# A helical minibinder on a bacterial nuclear transport factor 2 family protein

The surface covered by this binder was a largely nonpolar stretch of helix, flanked by strands and loops that offered methionines, charged side chains and exposed backbone. It belonged to a bacterial protein of the nuclear transport factor 2 family, and the 63-residue minibinder laid two helices across it.

Target sequence: MTRAEQVGLAWEKAYMRGDYSSIEELLHPDYICFDHRMGMEVDFEAEKSLVKTVSQFLTLSTLKILYENDDVMVGLVFSKYKEVPPRFMASMITGHFKDGKLFRNEIVREVLDYDPAETRDWNWEDYE

Starting binder: MSKNLTKEEKLIEQLKKLAFRTIYTLDYIADNYKDKEEKKKAFKTLIKVLEEEKEEIEKEAKQ

Predicted complex (target, then binder):
Amino acid sequence: MTRAEQVGLAWEKAYMRGDYSSIEELLHPDYICFDHRMGMEVDFEAEKSLVKTVSQFLTLSTLKILYENDDVMVGLVFSKYKEVPPRFMASMITGHFKDGKLFRNEIVREVLDYDPAETRDWNWEDYE
Amino acid sequence: MSKNLTKEEKLIEQLKKLAFRTIYTLDYIADNYKDKEEKKKAFKTLIKVLEEEKEEIEKEAKQ
Repeated sequence: MTRAEQVGLAWEKAYMRGDYSSIEELLHPDYICFDHRMGMEVDFEAEKSLVKTVSQFLTLSTLKILYENDDVMVGLVFSKYKEVPPRFMASMITGHFKDGKLFRNEIVREVLDYDPAETRDWNWEDYE
Repeated sequence: MSKNLTKEEKLIEQLKKLAFRTIYTLDYIADNYKDKEEKKKAFKTLIKVLEEEKEEIEKEAKQ
């Protein structure tokens, strides 16, 4: 299992299981998230507060690792917000490593006007 | 068994409303605050308010 795959699984545990221990072990002490939708940095405690608030009411697809090396990872993930009608989002995530730990996470996210599962060979029930 | 779920269903519904209000407020801040320092203040306020509201919802559900 690669470092990027470990990061993806650690965030999956946080979102879907409420277990933050795995991601906390992978973070550099100076970890910061940059949210390109907001145009601002978000520290881990604020990020965790947001995740804890919304996670029960969304479903995440698996983070697909598109690229990784010792310094960086790039992944794509989809989310379904359990509204009526549902709201869908795509997120491109770039993670930067320092000393083998996730040092900086950059998120580009976009609200979708279509269901991403309809163009793929998976379905939301696989991740619920 | 189903009558006990009514209290839990009320808790879940209030938490769901908070979750989506939080998401919509993030979008509102991103779209409507152009000054970076004002945006940071609005975001910090959102985090504080969501944590306070979540605590209050959970406290009320225990009664």

The binder's first helix ran from target Phe57, past Val54 and Tyr81, to Arg37 and Met38. Its second helix covered target Met40, Val42, Ala46, Ser49 and Leu50. Every verdict on binding, like every structure, came from computed predictions rather than measurement. Each candidate carried one or two swaps and was compared with the working design, the best obtained up to that point.

## The methionine loop and the ends of the first helix

The first candidate combined Ile12His and Lys39Gln. Binder Ile12 had rested against target Phe57, while Lys39 had made a hydrogen bond to the backbone of target Met38. Predicted affinity after the pair stood far below that of the working design. No reliable bound arrangement emerged, and the loss could not be divided between the two swaps.

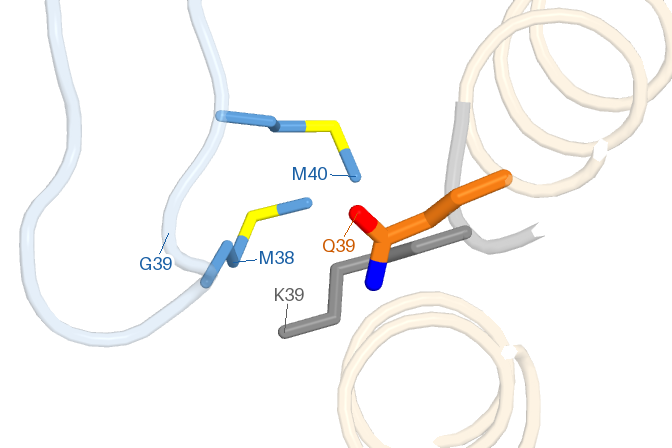
Lys39Gln is shown beside target Met38, Gly39 and Met40, with the old side chain gray, the new one orange and target residues blue. Throughout, dashed lines are the polar contacts of just the one model drawn; only those that persist from model to model count as bonds in the text.

Lys39Leu changed only the binder lysine that bonded to target Met38. The binder was predicted to hold the target far less well, and it could not be placed with confidence. A leucine side chain cannot donate a hydrogen bond, so the lysine's reach and charged tip probably helped secure this edge.

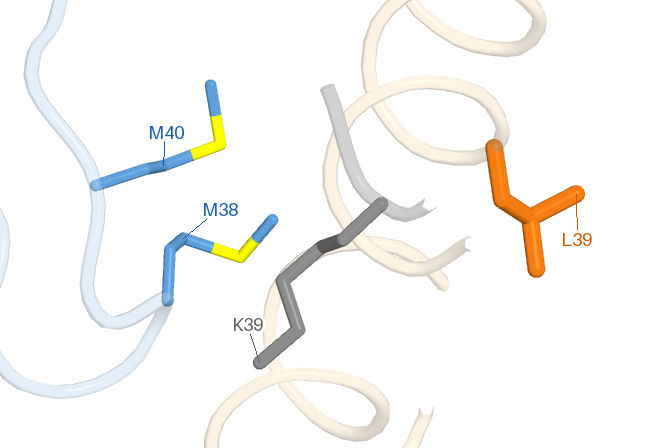
Lys39Leu is overlaid on the earlier design's pose, near target Met38 and Met40.

Asp31Arg and Lys39Met replaced that lysine together with the binder aspartate that formed a salt bridge to target Arg37. The pair seemed to diminish predicted affinity greatly, again without a trustworthy complex. Arginine facing arginine may have been repulsive, but losing Lys39 could have been enough: methionine has similar length and no charge.

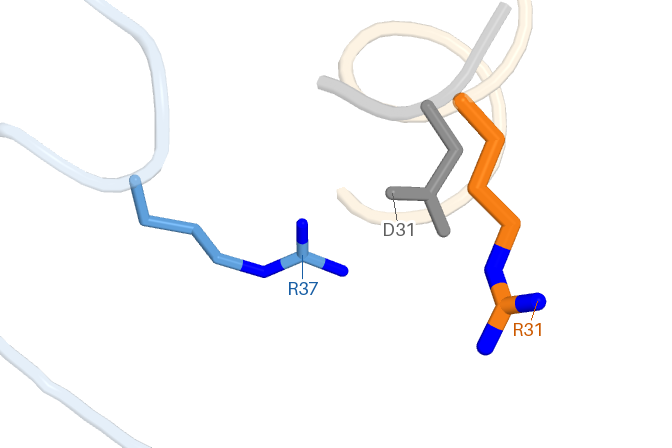
Asp31Arg is overlaid on the earlier design's pose, opposite target Arg37.

## The nonpolar centre and its aromatic flank

Ile47Tyr altered a binder residue on the second helix that lay against target Ala46 and Leu50. Computed affinity fell far below that of the working design. With no dependable structure to inspect, one plausible reading was that a large, hydroxyl-bearing ring did not fit where the helices met.

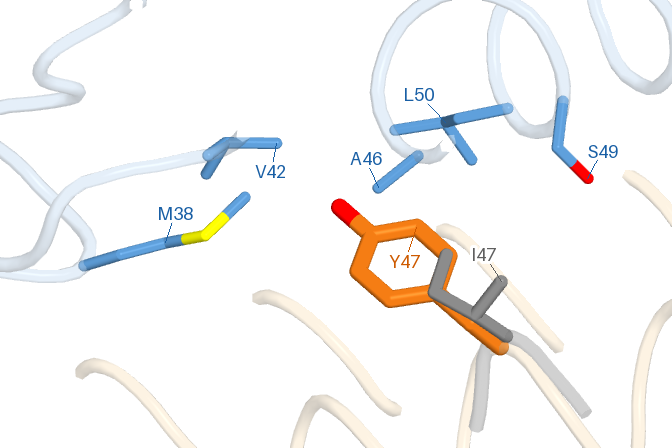
Ile47Tyr is shown among target Met38, Val42, Ala46, Ser49 and Leu50.

Ile23Thr came with Phe43Tyr. Binder Ile23 had touched target Val54 and Tyr81, and Phe43 had sat among target Met40, Val42, Ala46 and Leu50. Together the swaps made for much worse predicted binding. Thr23 kept target Tyr81 and hydrogen-bonded to Arg87 but left Val54, while Tyr43 lost Ala46. Elsewhere, binder Leu26 shifted from target Met38 to Leu50, and binder Lys16 lost its bond to the backbone of target Lys82. Both swaps brought hydroxyls into nonpolar surroundings, where shedding water is costly, and either might have been responsible.

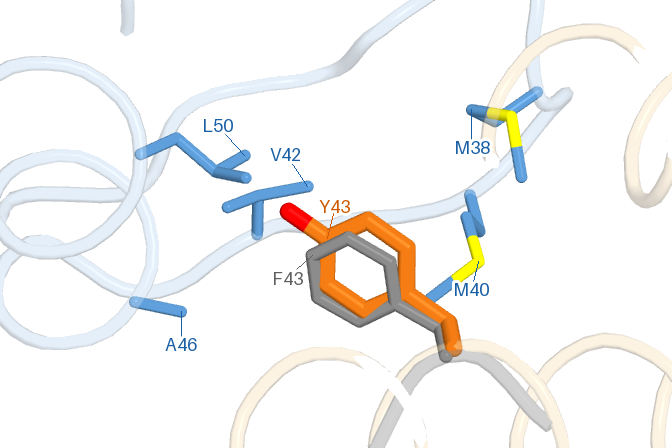
Phe43Tyr is shown with target Met38, Met40, Val42, Ala46 and Leu50.

Ile47Pro returned to the binder isoleucine over target Ala46 and Leu50. It appeared to reduce modelled affinity sharply, and no convincing pose was found. Proline lacks the amide hydrogen that a helix uses, so it probably distorted the backbone as well as removing the isoleucine's packing.

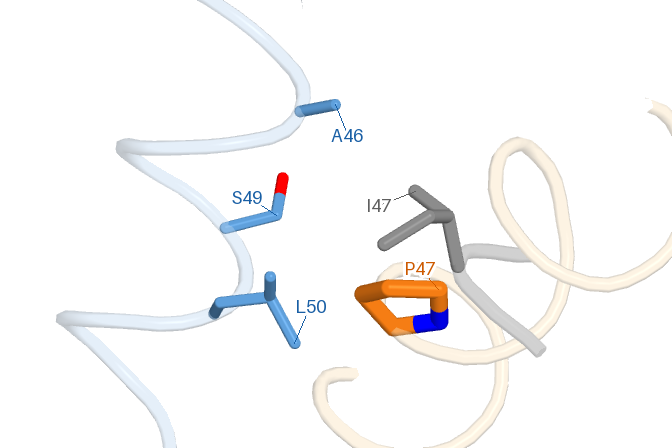
Ile47Pro is shown facing target Ala46, Ser49 and Leu50.

Phe20Tyr added a hydroxyl to a ring on the binder's first helix that lay against target Tyr81, Lys82 and Glu83. Expected affinity afterwards stood far beneath that of the working design. Tyr20 touched target Phe57 and Glu83 and hydrogen-bonded to the backbone of Lys82 and Glu83. These apparently favorable contacts did not explain the loss.

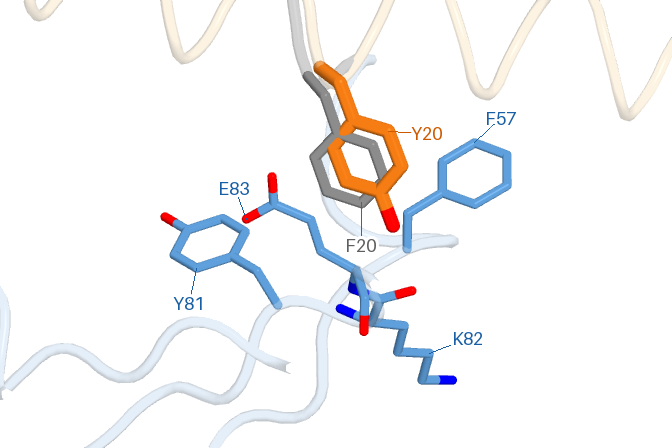
Phe20Tyr is shown beside target Phe57, Tyr81, Lys82 and Glu83.

Ala19Ile was paired with Tyr24Phe. Binder Ala19 had nestled against target Thr53, Val54 and Phe57, and Tyr24 had hydrogen-bonded to target Glu83. The prediction marked this candidate as a far weaker binder, with no settled placement. Isoleucine may have crowded a space suited to a methyl group, and phenylalanine lacked the bonding hydroxyl, but the effects were not separated.

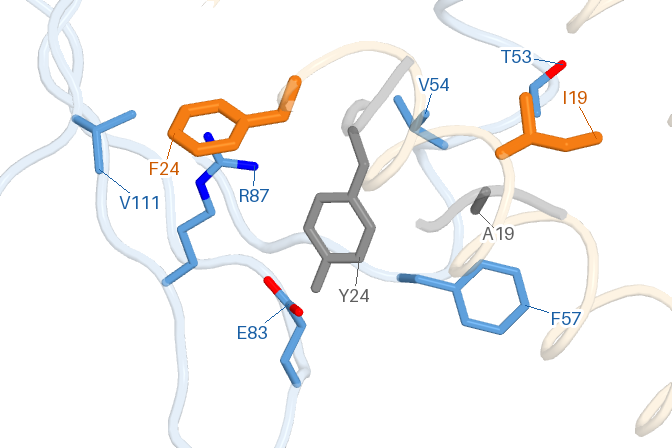
Ala19Ile and Tyr24Phe are overlaid on the earlier design's pose, with target Thr53, Val54, Phe57, Glu83, Arg87 and Val111.

## The polar side of the target helix

Lys54Arg changed a residue on the binder's second helix that had only grazed target Lys52 and Thr53. The swap seemed to enhance predicted affinity, and the candidate replaced the starting sequence as the working design. Arg54 hydrogen-bonded to target Thr53 and the backbone of Ser49, although binder Asp27 lost its salt bridge to target Arg37. The broad guanidinium group probably spanned acceptors that lysine's single amine had not engaged.

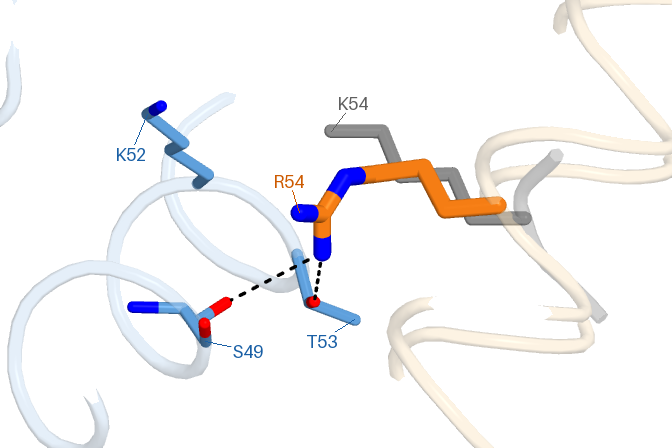
Lys54Arg is shown with target Ser49, Lys52 and Thr53.

Glu51Asp shortened a binder side chain that both leaned on target Ser49 and hydrogen-bonded to it. Predicted affinity rose above that of the working design, and the swap was kept. Asp51 retained the hydrogen bond without the packing, and binder Arg54 settled against target Lys52 despite their like charges. Binder Lys16 lost its bond to target Lys82, and binder Ala19 its contact with target Thr53. A shorter side chain may have sacrificed less freedom in making the same bond, though these mixed changes left the cause uncertain.

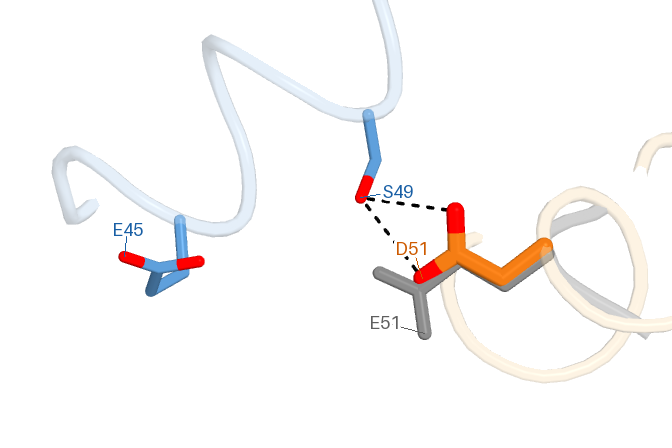
Glu51Asp is shown near target Glu45 and Ser49.

## The arginine pair and the neighboring centre

Asp27Tyr replaced an acid on the binder's first helix that, in the current model, again bridged both target Arg37 and Arg87. The swap made the binder hold the target less well in the prediction. Tyr27 lay against Arg37 without either salt bridge. Hydrogen bonds appeared from binder Lys16 to target Lys82 and from binder Tyr24 to target Arg87, but apparently did not repay the lost charge pairing.

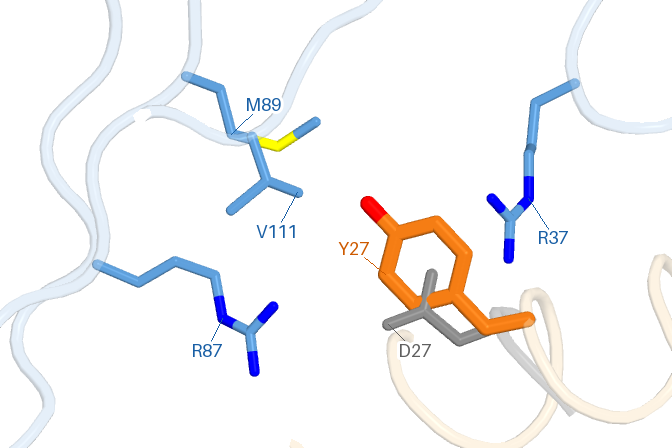
Asp27Tyr is shown among target Arg37, Arg87, Met89 and Val111.

Ile47Met exchanged the binder isoleucine that by then touched target Ala46, Ser49 and Leu50. It seemed to weaken computed affinity severely. Met47 reached the same residues, but binder Phe43 lost target Leu50 and the binder's own Leu50 lost target Ser49, while new contacts formed with target Thr53 and Met40. Taken with tyrosine and proline, this suggested that the position depended on isoleucine's compact, branched shape, and that nonpolar character alone was insufficient.

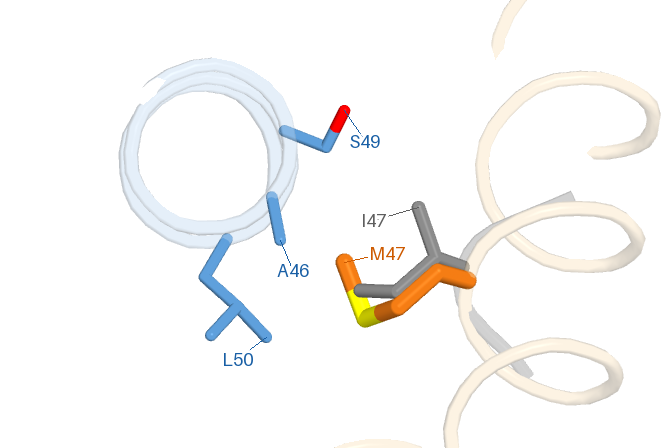
Ile47Met is shown against target Ala46, Ser49 and Leu50.

Asp27Glu lengthened the binder acid between target Arg37 and Arg87. Modelled affinity stood about level with that of the working design, which kept its aspartate. Glu27 paired only with Arg87, and binder Lys16 regained its bond to target Lys82. Set beside the tyrosine result, this implied that negative charge mattered more here than exact length.

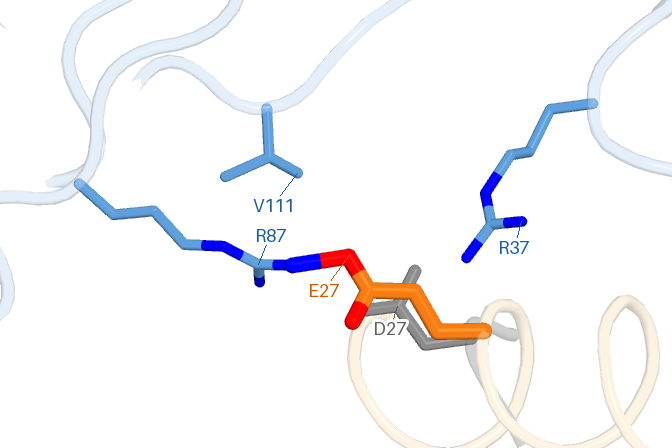
Asp27Glu is shown with target Arg37, Arg87 and Val111.

## Around Phe57 and along the rim

Lys16Arg and Leu50Ile altered one residue on each binder helix. Lys16 had lain against target Phe57, and binder Leu50 against target Ser49. The candidate was predicted to bind better, and both swaps entered the working design. Arg16 kept Phe57 and hydrogen-bonded to the backbone of target Lys82, while Ile50 met target Leu50 and Thr53. The added bond, the more nonpolar partners or both could have supplied the gain.

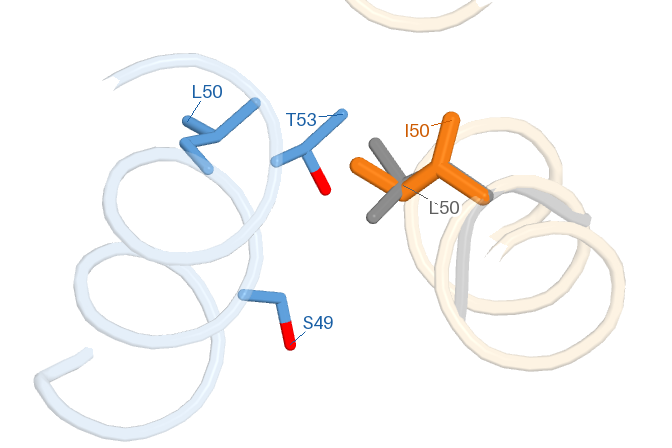
Binder swap Leu50Ile is shown with target Ser49, Leu50 and Thr53.

Phe20Arg replaced the binder ring then touching target Phe57, Tyr81 and Glu83. It seemed to leave predicted affinity roughly intact and was not carried forward. Arg20 formed a salt bridge with Glu83 and a backbone hydrogen bond with Tyr81, and binder Thr22 gained contact with target Thr53 and Val54. These gains perhaps offset the lost ring packing. Since arginine was tolerated and tyrosine was not, neither aromaticity nor polarity alone described this site's preference.

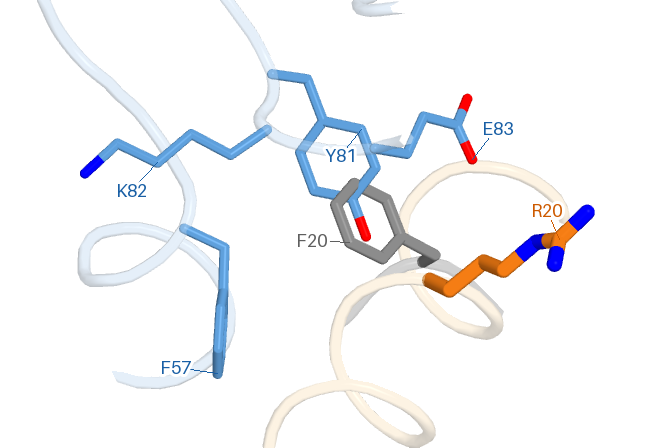
Phe20Arg is shown beside target Phe57, Tyr81, Lys82 and Glu83.

Leu15Gly and Arg16Lys changed adjacent binder residues on target Phe57, the arginine also bonding to target Lys82. Expected affinity remained close to that of the working design, and neither swap was adopted. Gly15 scarcely reached the target, and Lys16 kept Phe57 without the hydrogen bond. This tolerance hinted that Ile50 had contributed to the earlier gain, although no candidate tested it alone.

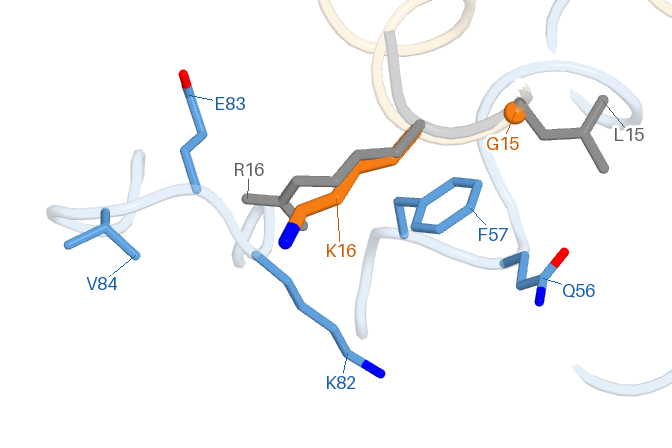
Arg16Lys and Leu15Gly are shown near target Gln56, Phe57, Lys82, Glu83 and Val84.

Asp31Trp put a bulky ring in place of a binder acid paired with target Arg37. The binder was predicted to bind about as well as before, and Asp31 stayed. Trp31 only brushed Arg37, and binder Ala30 lost contact with that arginine. The salt bridge was probably worth little at this edge, where water could compete and binder Asp27 remained nearby.

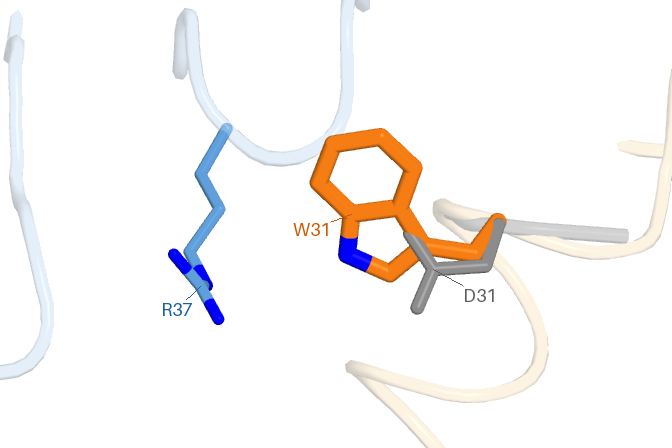
Asp31Trp is shown next to target Arg37.

## The interface as a whole

The best design overall carried Lys16Arg, Leu50Ile, Glu51Asp and Lys54Arg. It was predicted to bind far better than the starting design, with a confidently modelled interface.

Final binder: MSKNLTKEEKLIEQLRKLAFRTIYTLDYIADNYKDKEEKKKAFKTLIKVIDEEREEIEKEAKQ

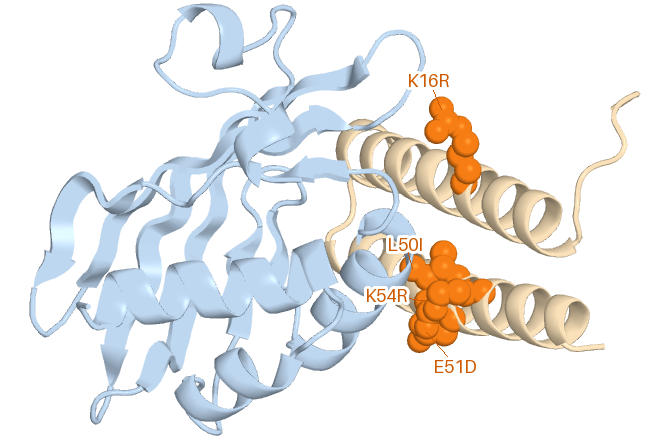
The final complex is shown with the target pale blue, the binder pale orange and the side chains that differ from the start as orange spheres.

The predictions favored a closely fitted nonpolar centre, with binder Ile47 over target Ala46 and Leu50, and Lys39 reaching the backbone of target Met38. They also supported keeping the binder's small Ala19, nonpolar Ile23 and Phe43, and hydrogen-bonding Tyr24, although those were changed only in pairs.

Around that centre, they favored an acid at binder position 27 facing target Arg87, and a short acid at 51 and an arginine at 54 to engage target Ser49 and Thr53. Binder Ile50 and Arg16 were favored jointly. Position 20 accepted phenylalanine or arginine, and positions 15, 16 and 31 allowed some latitude. The changes to avoid, by these predictions, were reshaping Ile47, replacing Lys39 with an uncharged residue, and putting tyrosine at 20 or 27.